# Side-chain choices in a minibinder against ribonuclease HI

The target's very first residue, a methionine, sits right in the binding site, offering a flexible, greasy side chain beside a stretch of beta strands and loops. The target is ribonuclease HI from Enterococcaceae, and the binder is an 87-residue miniprotein that meets it with two helices.

Target sequence: MLNVYTDGASAGNPGPSGLGLLITGENIHQQINLPLPDMDNHEAEWVAICYALHYLIKNNDTNQTIILHSDSKTAMQIIQQNQTKKPKFKPYLNFIQAHTDFFPLILFQWIPEKQNKGADSLAKQGLQQAKNCSNQEKLAKSIAFLHEA

Starting binder: HPNLTPEERIQERRDYLEDEKEAHEREVRTLARVMRTIRGKLKYYEGVAPNPIMVFWLKEDYKIAKRERKRVKAIIPILEAQIAALN

Modelled complex:
Amino acid sequence: MLNVYTDGASAGNPGPSGLGLLITGENIHQQINLPLPDMDNHEAEWVAICYALHYLIKNNDTNQTIILHSDSKTAMQIIQQNQTKKPKFKPYLNFIQAHTDFFPLILFQWIPEKQNKGADSLAKQGLQQAKNCSNQEKLAKSIAFLHEA
Amino acid sequence: HPNLTPEERIQERRDYLEDEKEAHEREVRTLARVMRTIRGKLKYYEGVAPNPIMVFWLKEDYKIAKRERKRVKAIIPILEAQIAALN
């Protein structure tokens, strides 16, 4: 069983962005940060959730129950409803729907921001890396996984 | 915190303990939801659509969730006692 904490950070609408990923389990403790291309905070939160699934699958961590925690109430509600009318979020929801069957069980759980400080700190580290980079073409490599079918 | 009054330090400590208690209470509820969902999936994969690999992983995760729920639940009265000691 793995607990996964995700957060996105953005310095604008759109602006420099980053994601944070904290994975905890019985014999695992992983902290990941990643710079993102310019986006808004909602998009960064969705990208962080999608990246968590991509990371777990790529690292062959698919034989466990996953509890994915997010402080995005909007994202958690949309995932629970398993549909959205918002074109902006539809591609992220489609990615999640296509990748949940790799796990015996994946549960999505909303948590308050104050209980997500680890992932928030990691997302801010990724955001700072994005500010230091400035190259949107290089930063876009961080989200290339979303377009790989 | 060197710039806080004694009363402000007590209130900061109380807020910290109350936040910790809320987080543990939420975790107990989440683990209960995990256990209920696993039970439903086990009925499905043991009967309707047999899948021994899925059953193995789900049973192992059920044991872990049950143990963690007990452990986390046992911390709550300790936090309650610490909060009460600040009054």

Binder helix 1 runs from the target's Lys114 and Gln115, across strand residues Gln109 and Ile67, to Leu105. Helix 2 covers the target's loop residues, including Pro104, Asn63, Thr65 and Met1.

Nothing here is measured: the structures and effects on binding are a prediction model's presumably reasonable guesses. Each variant is built on the best design so far, the current lead, and compared with it.

## Helix 2 and the Gln115 edge

Changing binder Ala65 to Leu has a strongly negative predicted effect. The alanine, on helix 2, only grazes target Met1, and with leucine the model cannot place the binder reliably. Leucine's shape may fit poorly here, but without a dependable structure that remains an inference.

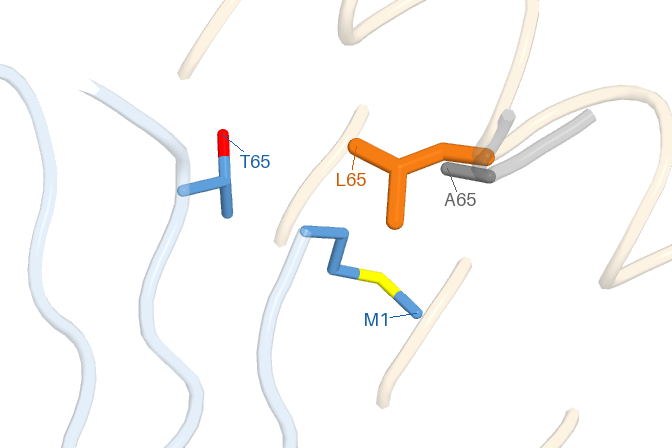
Binder Ala65 to Leu, with the old side chain in gray, the new one in orange, and target Met1 and Thr65 in blue. Dashes in these pictures mark polar contacts in a single prediction; the text follows the consensus of the predictions, so the two can differ.

The next variant pairs Ala23 to Arg with Met54 to Phe, and it ranks far lower. In the lead, Ala23 on helix 1 rests against target Gln115, and Met54 on helix 2 against target Pro104. The variant gives no trustworthy complex. Both replacements add bulk and could crowd the interface, but their effects cannot be separated.

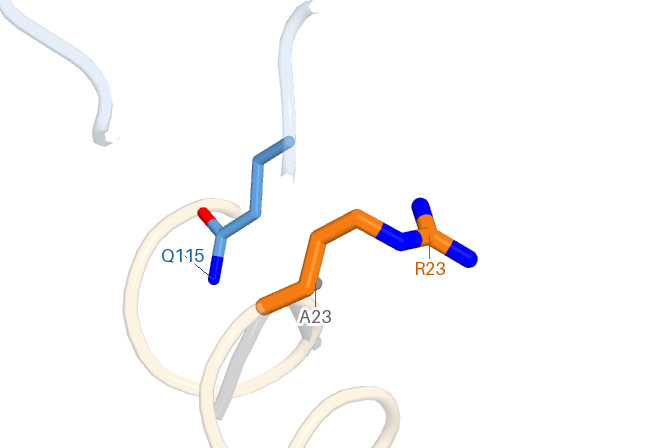
Binder Ala23 to Arg beside target Gln115, with the variant overlaid on the earlier design's pose.

With Leu58 to Val, the design is much less likely to bind, by the model. Leu58 reaches from helix 2 to target Pro104, while the valine variant has no well-defined placement. Valine is shorter and less comfortable in a helix, so it may weaken either that contact or the binder's own packing. The starting design remains the current lead.

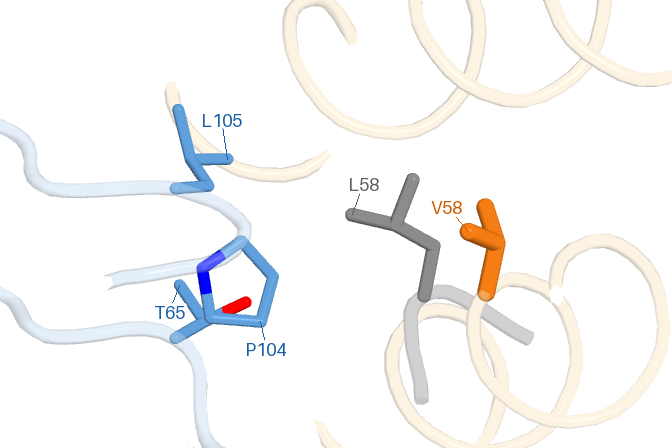
Binder Leu58 to Val, overlaid on the earlier design's pose, near target Thr65, Pro104 and Leu105.

## The strands and their flanking loops

Glu27 to Met and Thr37 to Ile, made together on helix 1, greatly improve predicted binding. Glu27 has no steady partner on the target, whereas Met27 brushes the target's Asn3, Tyr5 and His69. Position 37 lies against target Leu105 both before and after. Isoleucine plausibly gives that leucine a better hydrophobic partner, and methionine may avoid holding a charge near the strands, but neither change is tested alone.

Elsewhere, binder Arg33, Asp61 and Glu68 gain packing with target Leu107, Gln64 and Met1, respectively. Among the losses is the salt bridge from binder Glu22 to target Lys114. Both changes carry forward.

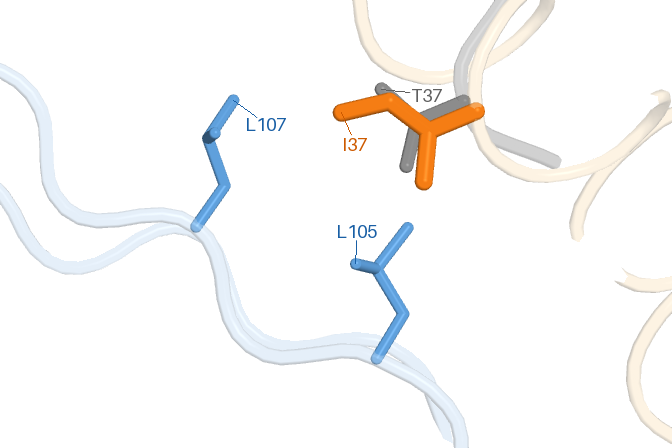
Binder Thr37 to Ile with target Leu105 and Leu107.

Arg26 to Gln ranks lower than this new lead. The arginine on helix 1 lies against target Pro112; glutamine gives that up and hydrogen bonds to the backbone of target Trp110. Binder Glu22 also loses its hydrogen bond to target Gln115. Contacts gained by binder Val34 and Asp61 apparently do not compensate, which suggests that arginine's reach toward the proline is useful.

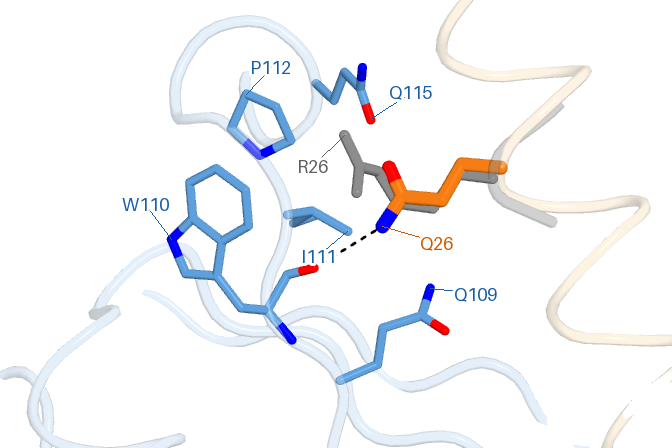
Binder Arg26 to Gln among target Gln109, Trp110, Ile111, Pro112 and Gln115.

Predicted binding is essentially unchanged by Arg33 to Val. Arginine leans on target Leu107, while the shorter valine makes no consistent contact with the target. That piece of helix 1 packing looks dispensable, though the lead keeps Arg33.

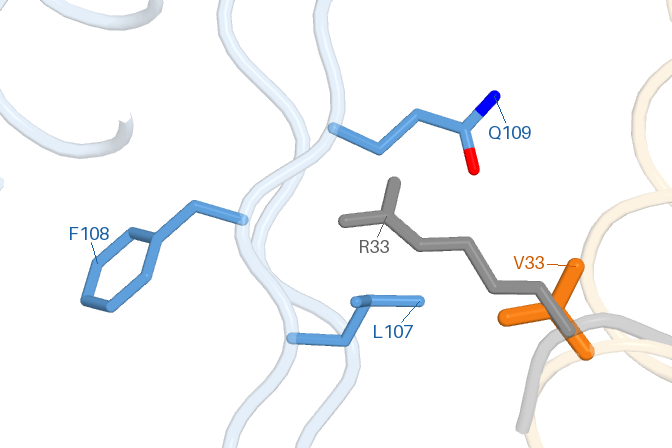
Binder Arg33 to Val opposite target Leu107, Phe108 and Gln109.

Thr30 to Ile ranks about level with the current lead. Threonine, on helix 1, touches target Ile67 and hydrogen bonds to target Gln109. Isoleucine packs against both but has no hydroxyl for the bond. Extra nonpolar contact may roughly repay the lost polar one, and Thr30 stays.

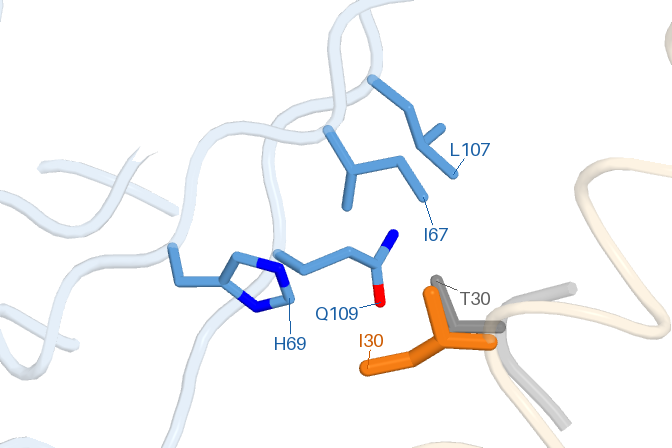
Binder Thr30 to Ile with target Ile67, His69, Leu107 and Gln109.

For Val34 to Pro combined with Ala65 to Ile, the predicted effect is negative. Position 34 trades target Ile67 for Leu107, and Ile65 settles against target Met1 and Thr65, where alanine hardly reaches the methionine. Some packing is gained nearby and binder Glu22 regains its salt bridge, but binder Thr30 loses its hydrogen bond, and Lys41 and Met54 lose their target contacts.

Proline lacks the backbone NH that a helix needs, making it a natural suspect. Still, leucine at 65 fares badly on its own, so the isoleucine may share the blame.

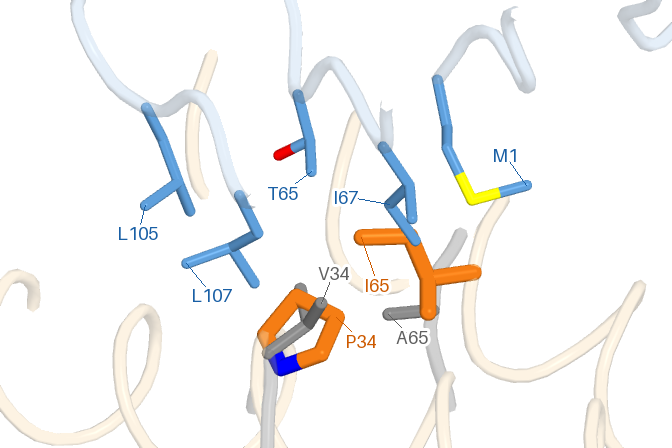
Binder Val34 to Pro and Ala65 to Ile, with target Met1, Thr65, Ile67, Leu105 and Leu107.

Lys41 to Ile makes little difference to the ranking. Lysine's long side chain extends from helix 1 to target Leu105, a contact isoleucine does not maintain. Meanwhile, binder Asp61 picks up target Met1, and binder Ile64 meets target Glu26. Either these gains offset the loss or the lysine contributes little. The change is not kept.

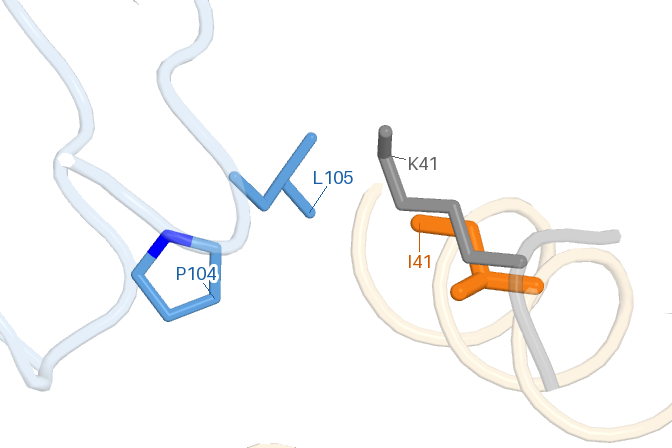
Binder Lys41 to Ile near target Pro104 and Leu105.

At the same position, Lys41 to Trp reduces predicted binding. Tryptophan also finds no steady target partner, and binder Met54 loses target Pro104, although binder Ile37 gains target Leu107. Since isoleucine drops the Leu105 contact without penalty, the likelier problem is the large ring disturbing its surroundings.

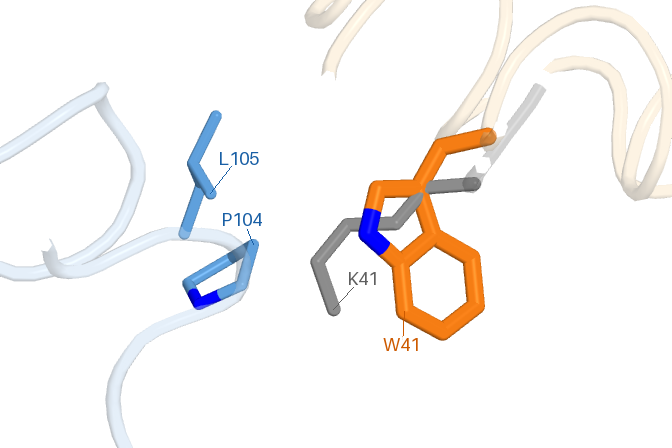
Binder Lys41 to Trp near target Pro104 and Leu105.

## Around Pro112, Lys114 and Gln115

Asp19 to Asn makes the design more likely to bind, by the model. Aspartate, on helix 1, simply rests against target Lys114. Asparagine keeps that contact and adds hydrogen bonds to the Lys114 backbone and to target Gln115, while binder Arg26 gains packing with target Ile111.

An acid beside a lysine looks attractive on paper, but the preceding lead shows no salt bridge between them. An amide of nearly the same size can donate as well as accept hydrogen bonds, which probably suits this polar edge better. Asn19 joins the current lead.

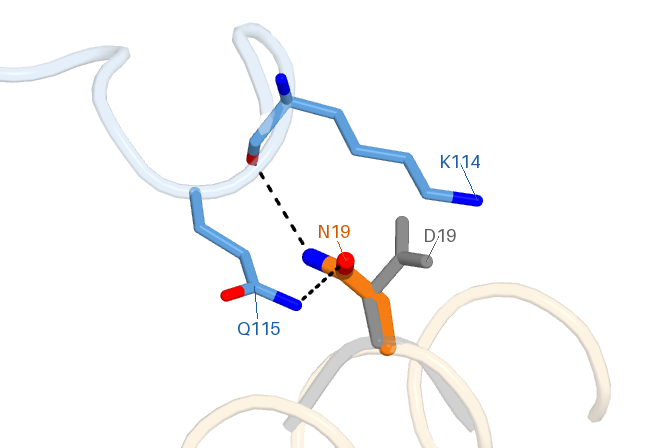
Binder Asp19 to Asn with target Lys114 and Gln115.

A variant carrying Arg26 to Asn and Val34 to Trp ranks far lower. In the lead, Arg26 covers target Ile111 and Pro112, and Val34 sits against target Ile67. After the changes, the model settles on no convincing arrangement. Lost reach at 26, excess bulk at 34, or both could be responsible.

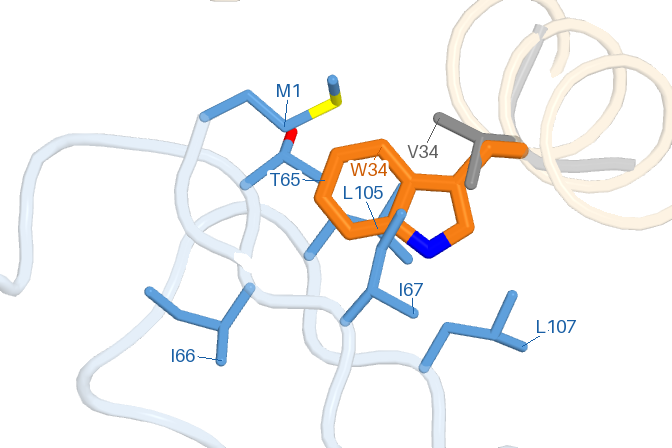
Binder Val34 to Trp, overlaid on the earlier design's pose, with target residues including Thr65, Ile67, Leu105 and Leu107.

Putting Glu22 to Tyr together with Arg26 to Phe sharply reduces predicted binding. Position 22 exchanges a hydrogen bond to target Gln115 for packing against that residue and Pro112. Phe26 keeps target Ile111 and adds Gln109, but leaves Pro112. Both rings find something to touch, yet they may be poor substitutes for charged groups on this partly polar surface. The cost cannot be assigned to either one.

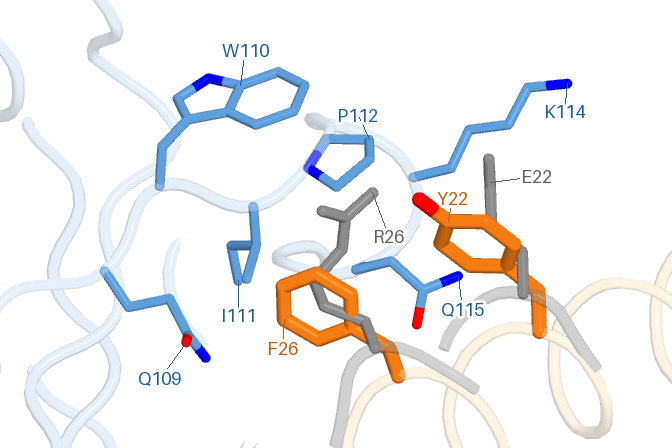
Binder Glu22 to Tyr and Arg26 to Phe, with target residues including Gln109, Ile111, Pro112 and Gln115.

Arg26 to Lys, on its own, has a negative predicted effect. Lysine contacts target Gln109 and Ile111 and, like glutamine earlier, bonds to the Trp110 backbone while losing Pro112. Positive charge alone therefore seems insufficient. Arginine's extra length and flat guanidinium group may be what fits here.

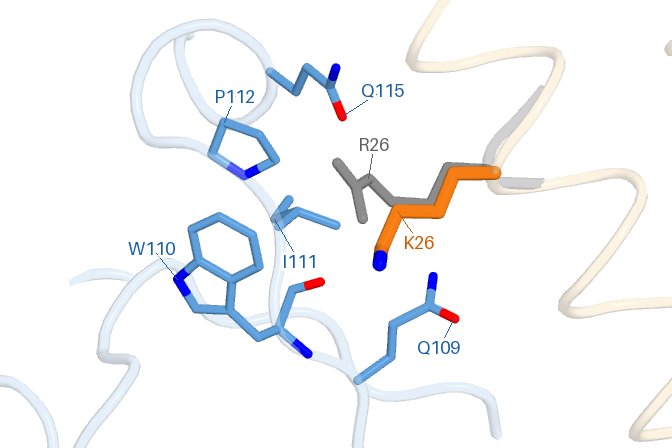
Binder Arg26 to Lys among target Gln109, Trp110, Ile111, Pro112 and Gln115.

The ranking holds about steady with Ala23 to Gly. Removing the methyl group leaves only a glancing contact with target Gln115, so that packing appears to contribute little. The current lead retains alanine.

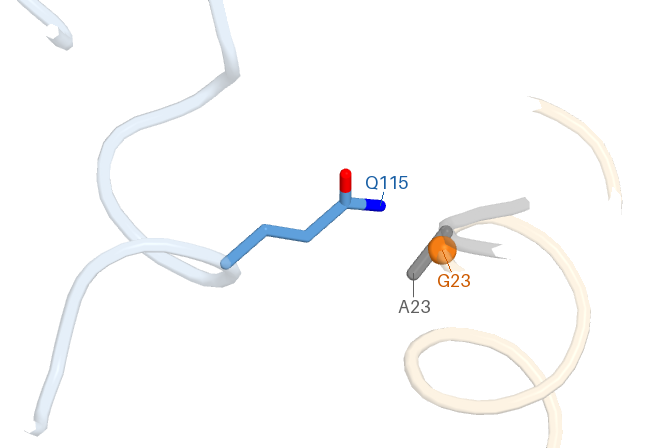
Binder Ala23 to Gly beside target Gln115.

## The Asn63 and Pro104 loops

Met54 to Ile is roughly neutral for predicted binding. Isoleucine does not hold methionine's contact with target Pro104, and binder Asp61 loses target Gln64, while binder Thr30 gains packing with target Gln109. This suggests that losing the Met54 contact does not by itself explain the earlier result with tryptophan at 41. Met54 stays.

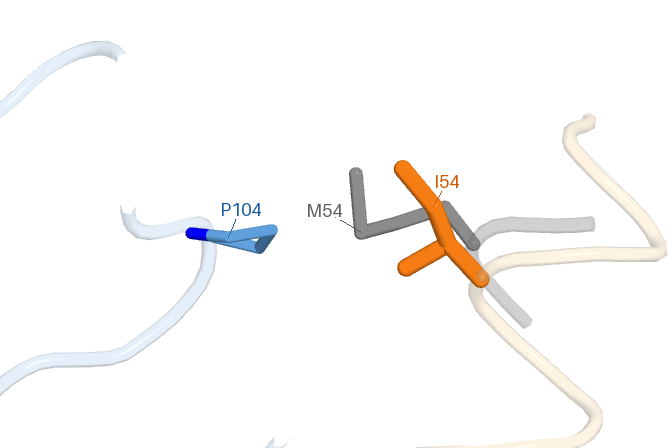
Binder Met54 to Ile near target Pro104.

With Trp57 to Ile, the predicted effect is positive. The tryptophan on helix 2 contacts only target Asn63, whereas isoleucine touches both Asn63 and Pro104. A compact, branched side chain may nestle between these loops more easily than a broad indole, giving the proline ring another nonpolar neighbor. The change is kept.

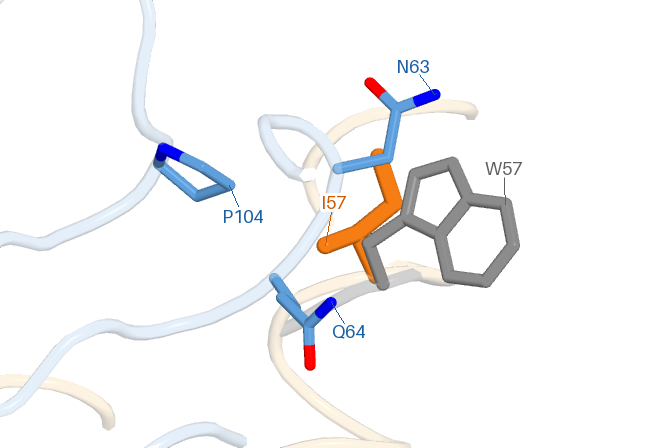
Binder Trp57 to Ile with target Asn63, Gln64 and Pro104.

## The interface as a whole

The best design overall combines Asp19 to Asn, Glu27 to Met, Thr37 to Ile and Trp57 to Ile. It ranks far higher than the start, and its interface is predicted with confidence.

Final binder: HPNLTPEERIQERRDYLENEKEAHERMVRTLARVMRIIRGKLKYYEGVAPNPIMVFILKEDYKIAKRERKRVKAIIPILEAQIAALN

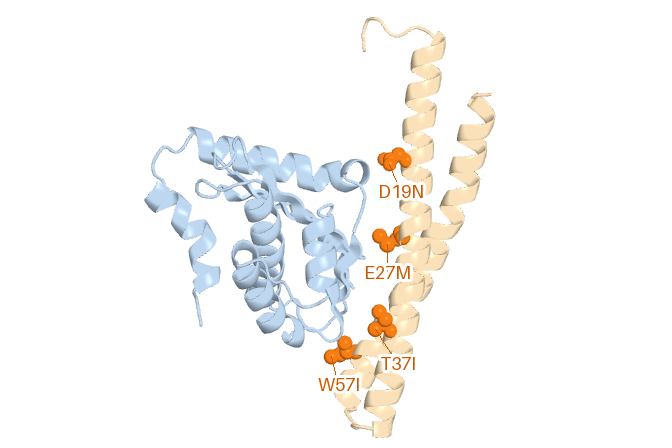
The final complex, with the target in pale blue, the binder in pale orange, and side chains that differ from the start as orange spheres.

At the target's Lys114 and Gln115 edge, the predictions favor polar binder residues: an amide at 19, with Glu22 retained beside it. They prefer arginine at 26, which in the final model lies along target Trp110, Ile111 and Pro112 and hydrogen bonds to Gln115.

Across the strands, they favor moderately sized, mostly nonpolar side chains. That means threonine or isoleucine at 30 and valine at 34 over target Ile67, plus the pair Met27 and Ile37, the latter against target Leu105. On helix 2, they favor isoleucine at 57, leucine at 58 and alanine at 65. Binder Asp61 bonds to target Thr65, binder Arg67 pairs with target Glu26, and binder Leu31 and Ile64 contact target Met1, although no variant tests these positions.

Binder positions 23, 33, 41 and 54 each tolerate a smaller or more compact residue. The predictions argue against replacing Arg26, shortening Leu58, or putting tryptophan at 41 or leucine at 65. Proline or tryptophan at 34, isoleucine at 65 and large replacements at 22, 23 and 54 also deserve caution, though the evidence against them comes only from paired changes.